Nanobody mutations against an ABC transporter ATPase

The target is an ABC transporter ATPase from a Gemmatimonadota bacterium.

Target sequence: MMTRSPGGRPSPHRGDAGLEDFPGSARIWIFGTDRALEAREAEDLLGSVDEFLQAWAAHGVPLRAARTWRHGRFLIVAVDMERVPPSGCSIDSLVHVLRDLEGRLGARFLGNEAVWYRDEGGVIQRASRPEFRELARRGGVTPRSVVFDNSITALSELRAGRWEGPASERWHAALF

Starting nanobody, numbered sequentially along the chain: EVQLVESGGGLVQAGGSLRLSCVASGIIIAFDAMAWYRQPPGNERDWVATIEGGATRYADSVKGRFTVSRDNAKNTLYLQMNSLEPEDTATYYCWDVDEVIWGQGTLVTVSS

Predicted starting complex, target first:
Amino acid sequence: MMTRSPGGRPSPHRGDAGLEDFPGSARIWIFGTDRALEAREAEDLLGSVDEFLQAWAAHGVPLRAARTWRHGRFLIVAVDMERVPPSGCSIDSLVHVLRDLEGRLGARFLGNEAVWYRDEGGVIQRASRPEFRELARRGGVTPRSVVFDNSITALSELRAGRWEGPASERWHAALF
Amino acid sequence: EVQLVESGGGLVQAGGSLRLSCVASGIIIAFDAMAWYRQPPGNERDWVATIEGGATRYADSVKGRFTVSRDNAKNTLYLQMNSLEPEDTATYYCWDVDEVIWGQGTLVTVSS
């Protein structure tokens, strides 16, 4: 679990850098890109997301939100549910910004139907569930293979190491 | 304050080797994807190599000649460059993929 460093500087741990001051109850969304982004693309993506988050609101009331970017592949957005929870319109506007970014970057943000895993070389790959099952049948992935559970919804789950790890410890176990 | 500081550049003859270092402060690089880019004179920055966890990836132009690695205890990223050619002449930049931050760069000049 994340702890604060002496002097108030947060200790980075388990991918929640930039979210250190958010409560564990914060709602998160994890979006995976369909390909790794190059440096300039990542700068463009995150600049646009940061601009959006500064104006993000529910019923005219600003949300307390932040994001982190992991592995050159995953955008994680967090909202402090203890302040102002997002509305349906708030969530729609987040989706809209991501759709505009897809067009500009020529990349896709995939939902949690994709299976995100590390191959034998440790490279992050994606597959459909049928493709992943076929990989498992052939021995290309195993229950010890590292997967990413993009379906987690709370920052506490991210801090507890529930996002990235062995398939046997996640819903992915059912795919073997 | 997050800083990435490259070192180890210099003048080397073709066929030679250099090892670049990138020392990070204000972050712990063990949790991030880290990369090397290079900018040849008069050109754009080109991707060279990435390390993430135990995985490494390389641009085709450097595959087999360059090796990216890191020492997490020293918070340092390395690029071992072997069999250098004049085309490898560039300013080399360390880049933290997750924090989206660049180092200041270190110049490598490969003479024929």

All structures and binding effects here are computed, and only experiments could confirm them.

We begin with E52W and G53Y in the binder's CDR2 loop. E52 forms a salt bridge with target R118 and both packs against and hydrogen-bonds to target H71, while G53 has no stable partner. Relative to the starting design, our reference, the pair makes the predicted interaction much weaker. No reliable pose emerges. This background may depend on the polar contacts of E52, though the two mutations cannot be judged separately.

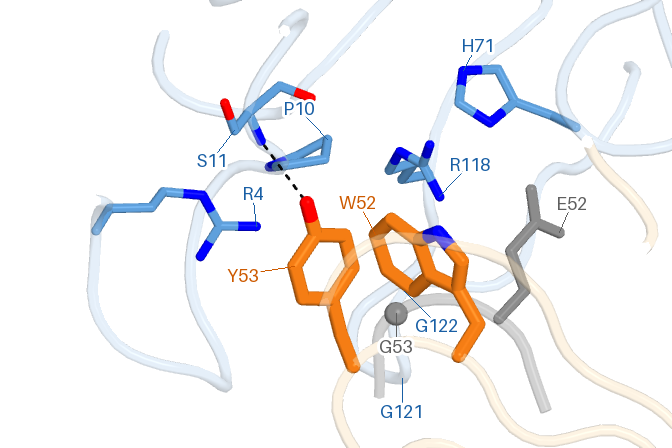
E52W and G53Y near target H71 and R118, with old side chains gray, new ones orange and target residues blue. The close-ups each come from a single predicted structure, whose polar contacts are dashed; some don't hold up in repeat predictions, and the text doesn't count them.

Next come F31S and A33D in CDR1. F31 hydrogen-bonds through its backbone to target R70, and A33 rests against target H71. This mutant looks like an improvement in predicted binding and becomes the reference. S31 keeps the backbone bond and adds a hydrogen bond to the backbone of target P12. D33 packs against H71 and hydrogen-bonds to it, while the pose shifts and binder E52 lets go of that histidine. The new polar contacts plausibly explain the gain.

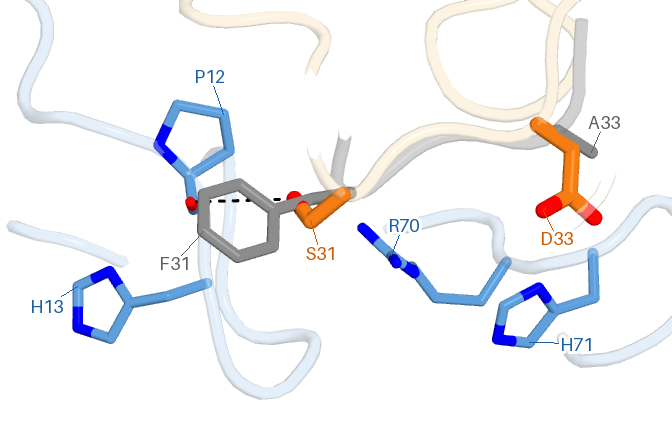
F31S and A33D beside target P12, R70 and H71.

D33A and E52F alter the aspartate bonded to target H71 and the glutamate that now pairs with target R118 and touches I124. The computed effect on binding is strongly detrimental, and the binder's placement becomes uncertain. Removing both carboxylates probably costs a hydrogen bond and a salt bridge together.

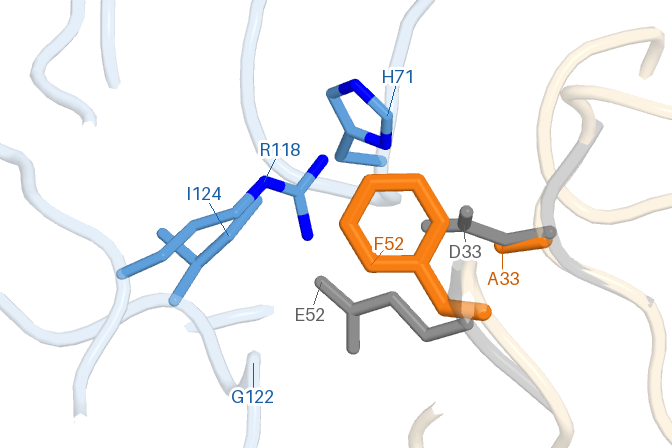
D33A and E52F overlaid on the earlier pose, near target H71 and R118.

I27A changes a CDR1 residue lying against target R9. Its companion, D98P, changes a CDR3 aspartate that packs and forms a salt bridge with target R70 and hydrogen-bonds to the H71 backbone. Relative to the reference, they make the modelled interaction far weaker, with no dependable pose. Proline has no charge and restricts the backbone, a likely cause, although I27A may contribute.

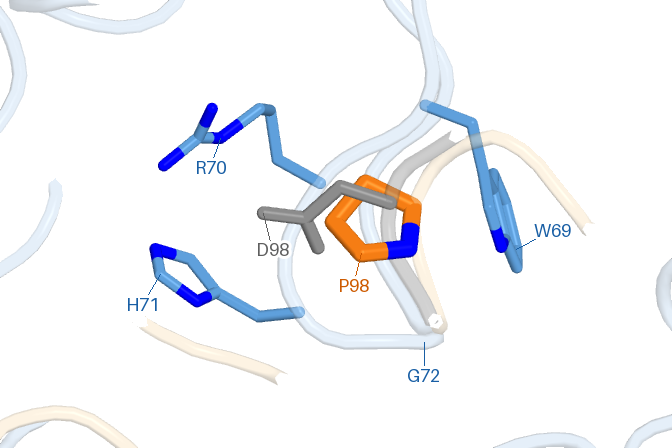
D98P overlaid on the earlier pose, near target R70 and H71.

Now consider A30E with E52W. A30 in CDR1 has no lasting contact, and E52 meets target R118 and I124. The mutant looks like a step forward in the prediction, and both mutations are kept. E30 finds no steady partner, but W52 packs against target R118 and G122. The pose shifts, and binder I28, A55 and V100 leave target P12, G122 and L46, respectively. A broad indole can lie along an arginine, and it may be affordable now because D33 has taken over the bond to H71.

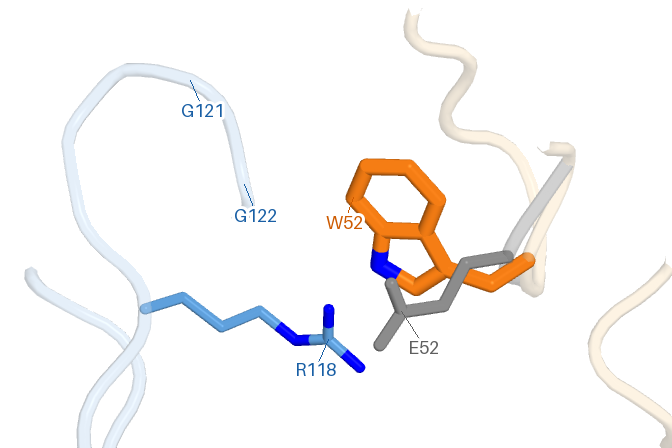
E52W near target R118 and G122, with the old binder overlaid on the new pose.

G53Y and G54Q replace two CDR2 glycines, neither in steady contact with the target. Their effect on predicted binding is favorable, so this variant becomes the reference. In a shifted pose, Y53 packs among target P12, H13, H71 and E164 and hydrogen-bonds to E164, while Q54 stays unengaged. Tyrosine, offering both a ring and a hydroxyl, is the likelier contributor. Notice that W52 and Y53 fare badly in the starting background, so their value appears to depend on the residues around them.

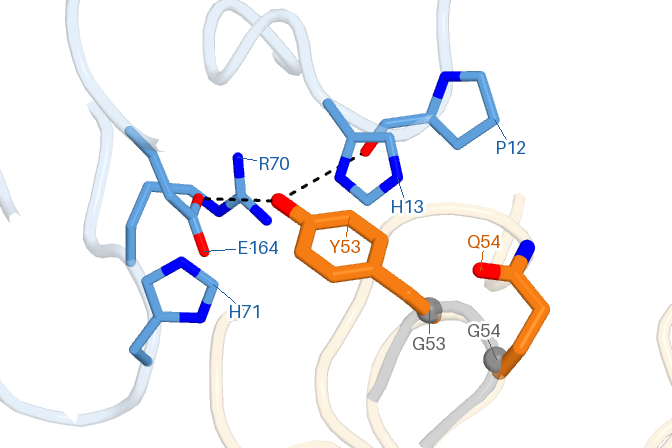
G53Y and G54Q near target P12, H13, H71 and E164.

In CDR3, V97N changes a valine that grazes target W69, H71 and G72, and V100I changes one resting on the target helix at A42 and E43. Together they make the expected interaction much weaker than the reference's. Without a trustworthy pose, we can only suspect that added polarity at 97 or added bulk at 100 disturbs the fit.

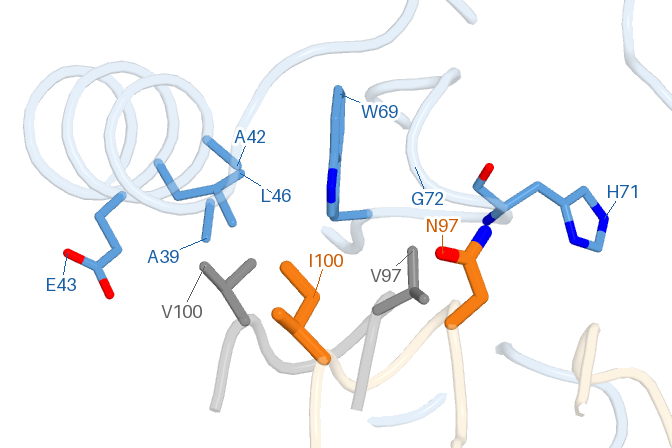
V97N and V100I near target A42, E43, W69 and H71.

E30P and D98W replace an unengaged CDR1 residue and the aspartate holding target R70 and the H71 backbone. Honestly, this mutant looks like a large step backward in predicted binding, and no clear pose is found. Tryptophan cannot supply the salt bridge, which may explain the loss, but proline could also distort CDR1.

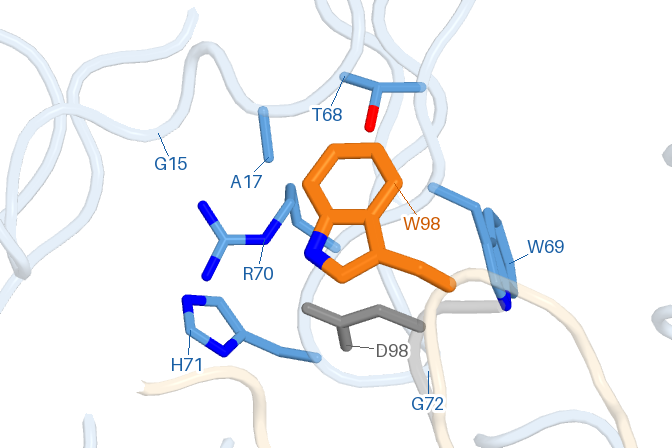
D98W overlaid on the earlier pose, near target W69, R70 and H71.

I28T and E30W both lie in CDR1, where I28 touches target T3 and E30 has no regular partner. The modelled effect on binding is severely detrimental, leaving the new contacts unresolved. Threonine may offer too little nonpolar surface at 28, though the pair does not isolate that change.

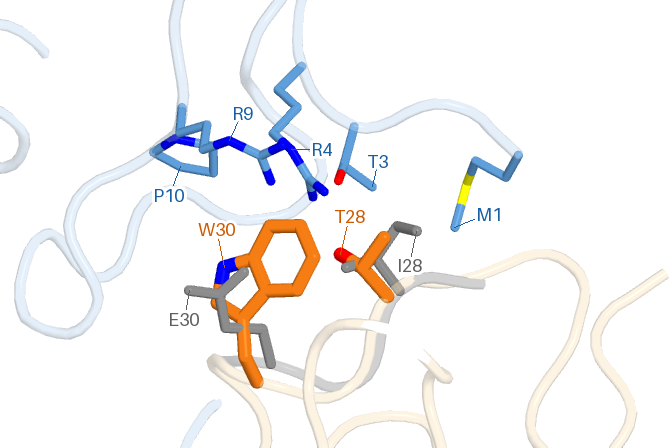
I28T and E30W overlaid on the earlier pose, near target T3 and P10.

D33R and Y53S change two binder neighbors of target H71, with Y53 also reaching P12, H13 and E164. Relative to the reference, they make the predicted interaction far weaker, and the binder has no settled placement. Serine presumably cannot fill the ring's space, and arginine may be too long or too positive for a surface bearing target R70.

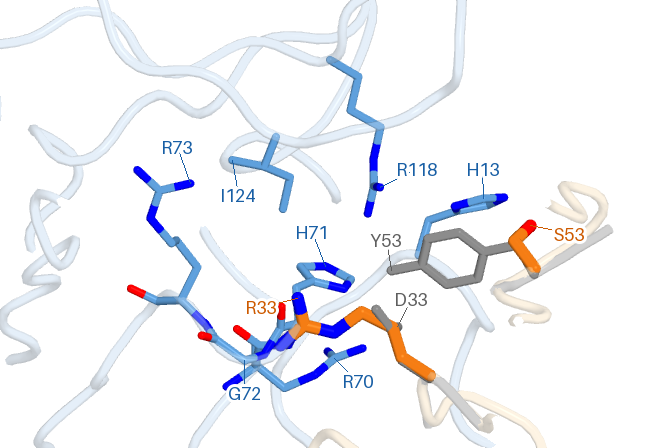
D33R and Y53S overlaid on the earlier pose, near target H13, R70 and H71.

W52E and Y53G restore two starting residues. W52 lies against target R118 and G122, and Y53 against target P12, H13, H71 and E164. The mutant looks like a major setback in computed binding. E52 only brushes target H71, R118, V123 and I124, and G53 holds nothing steadily. The shifted pose gains contacts elsewhere, including a salt bridge from binder D32 to target R70, but these apparently cannot replace the aromatic packing.

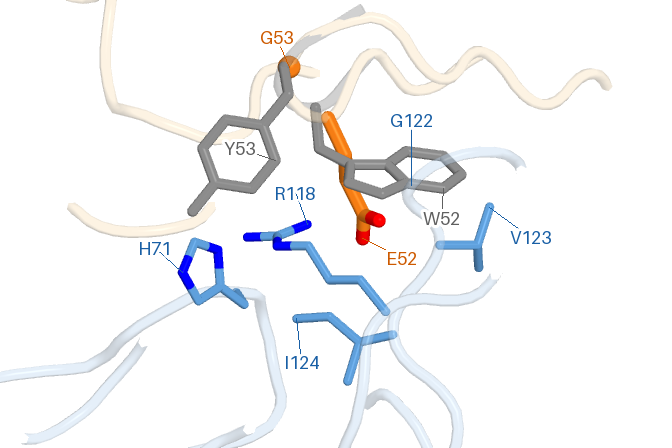
W52E and Y53G near target H71 and R118, with the old binder overlaid on the new pose.

I28Q and Y53R replace the isoleucine on target T3 and the tyrosine bonded to target E164. Their predicted effect on binding is very unfavorable, with no credible pose. Arginine could in principle pair with E164, so the result may reflect a need for the ring, for a nonpolar residue at 28, or both.

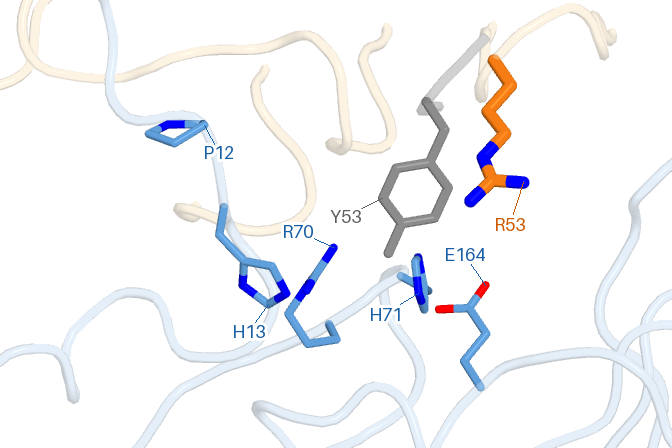
Y53R near target H13, H71 and E164.

D33S and V100A shorten the side chains that meet target H71 and target A42 and E43, respectively. They make the modelled interaction much weaker than in the reference, and the geometry is uncertain. Serine may fall short of the histidine, while alanine would cover less of the helix.

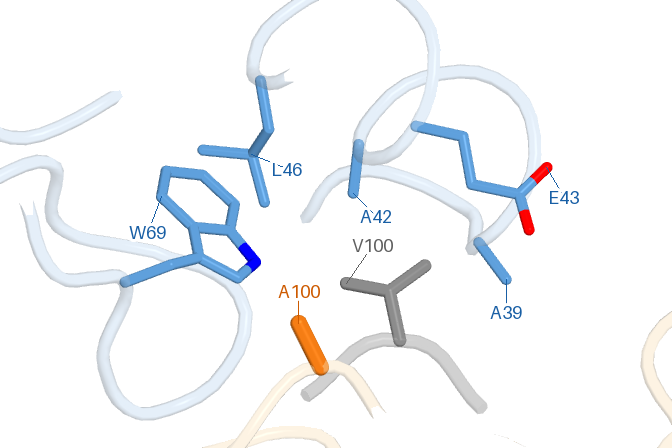
V100A near target A42, E43 and L46.

Y53H puts a different ring at the site formed by target P12, H13, H71 and E164, and V97N changes the valine skimming target W69, H71 and G72. This mutant looks like a big step backward in the prediction, with no reliable contacts to inspect. Both variants containing N97 fare badly, which casts suspicion on it without clearing H53.

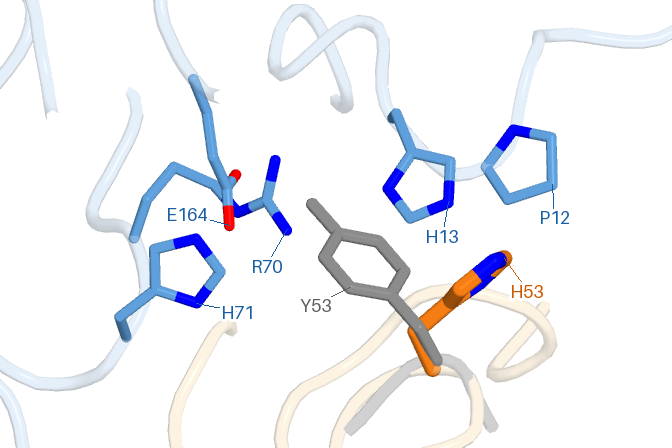
Y53H overlaid on the earlier pose, near target H13, H71 and E164.

G26Y enlarges a CDR1 glycine that just reaches target M1, and W95E replaces a CDR3 tryptophan resting on target A39. The computed effect on binding is strongly detrimental, and no convincing pose results. A carboxylate is probably a poor substitute for an indole against alanine, though the loop may also need its glycine.

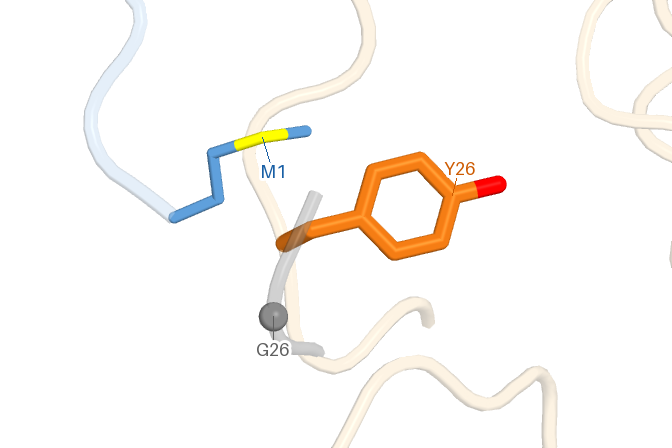
G26Y overlaid on the earlier pose, near target M1.

E30W and W52E exchange the unengaged CDR1 glutamate and the tryptophan on target R118 and G122. Relative to the reference, the swap makes the predicted interaction weaker. W30 packs against target P10, and E52 regains its salt bridge with R118. As the pose shifts, binder D32 and Y37 engage target R70 and A39, respectively, but Y53 loses target H71 and E164. This suggests that W52 helps partly by positioning its neighbor.

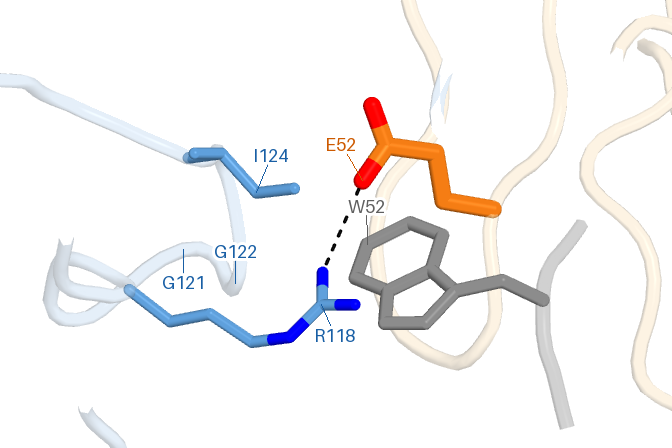
W52E near target R118 and G122.

The best design overall carries A30E, F31S, A33D, E52W, G53Y and G54Q. It is predicted to bind far better than the start, with a confidently modelled interface.

Final sequence: EVQLVESGGGLVQAGGSLRLSCVASGIIIESDDMAWYRQPPGNERDWVATIWYQATRYADSVKGRFTVSRDNAKNTLYLQMNSLEPEDTATYYCWDVDEVIWGQGTLVTVSS

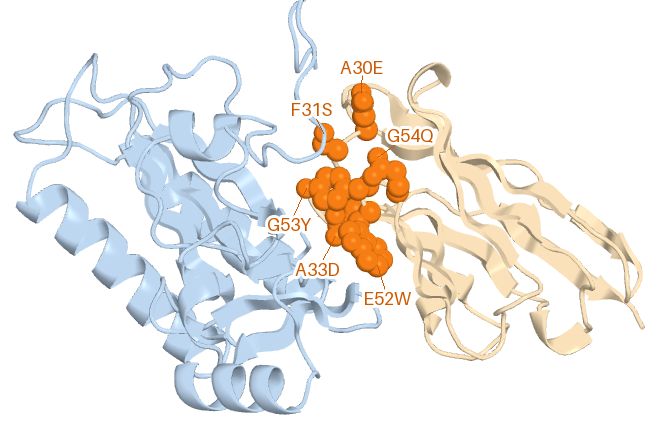
The final complex, with the target pale blue, the binder pale orange and side chains that differ from the start as orange spheres.

For this target, the predictions favor a polar grip on R70 and H71, supplied by aspartates at binder positions 33 and 98 and the backbone of S31. With that grip present, they favor aromatics in CDR2: tryptophan at 52 against target R118 and G122, and tyrosine at 53 among target P12, H13, H71 and E164. Around this center, binder W95, V100 and W102 offer nonpolar surface to the target helix at A39, A42 and E43, while I28 meets target T3 and R57 meets target V123.

The predictions discourage removing either aspartate, replacing the CDR2 rings, installing those rings in the unchanged starting background, making positions 28, 95 or 97 polar, or resizing V100. Because every variant changes two residues, each single-position preference remains an inference.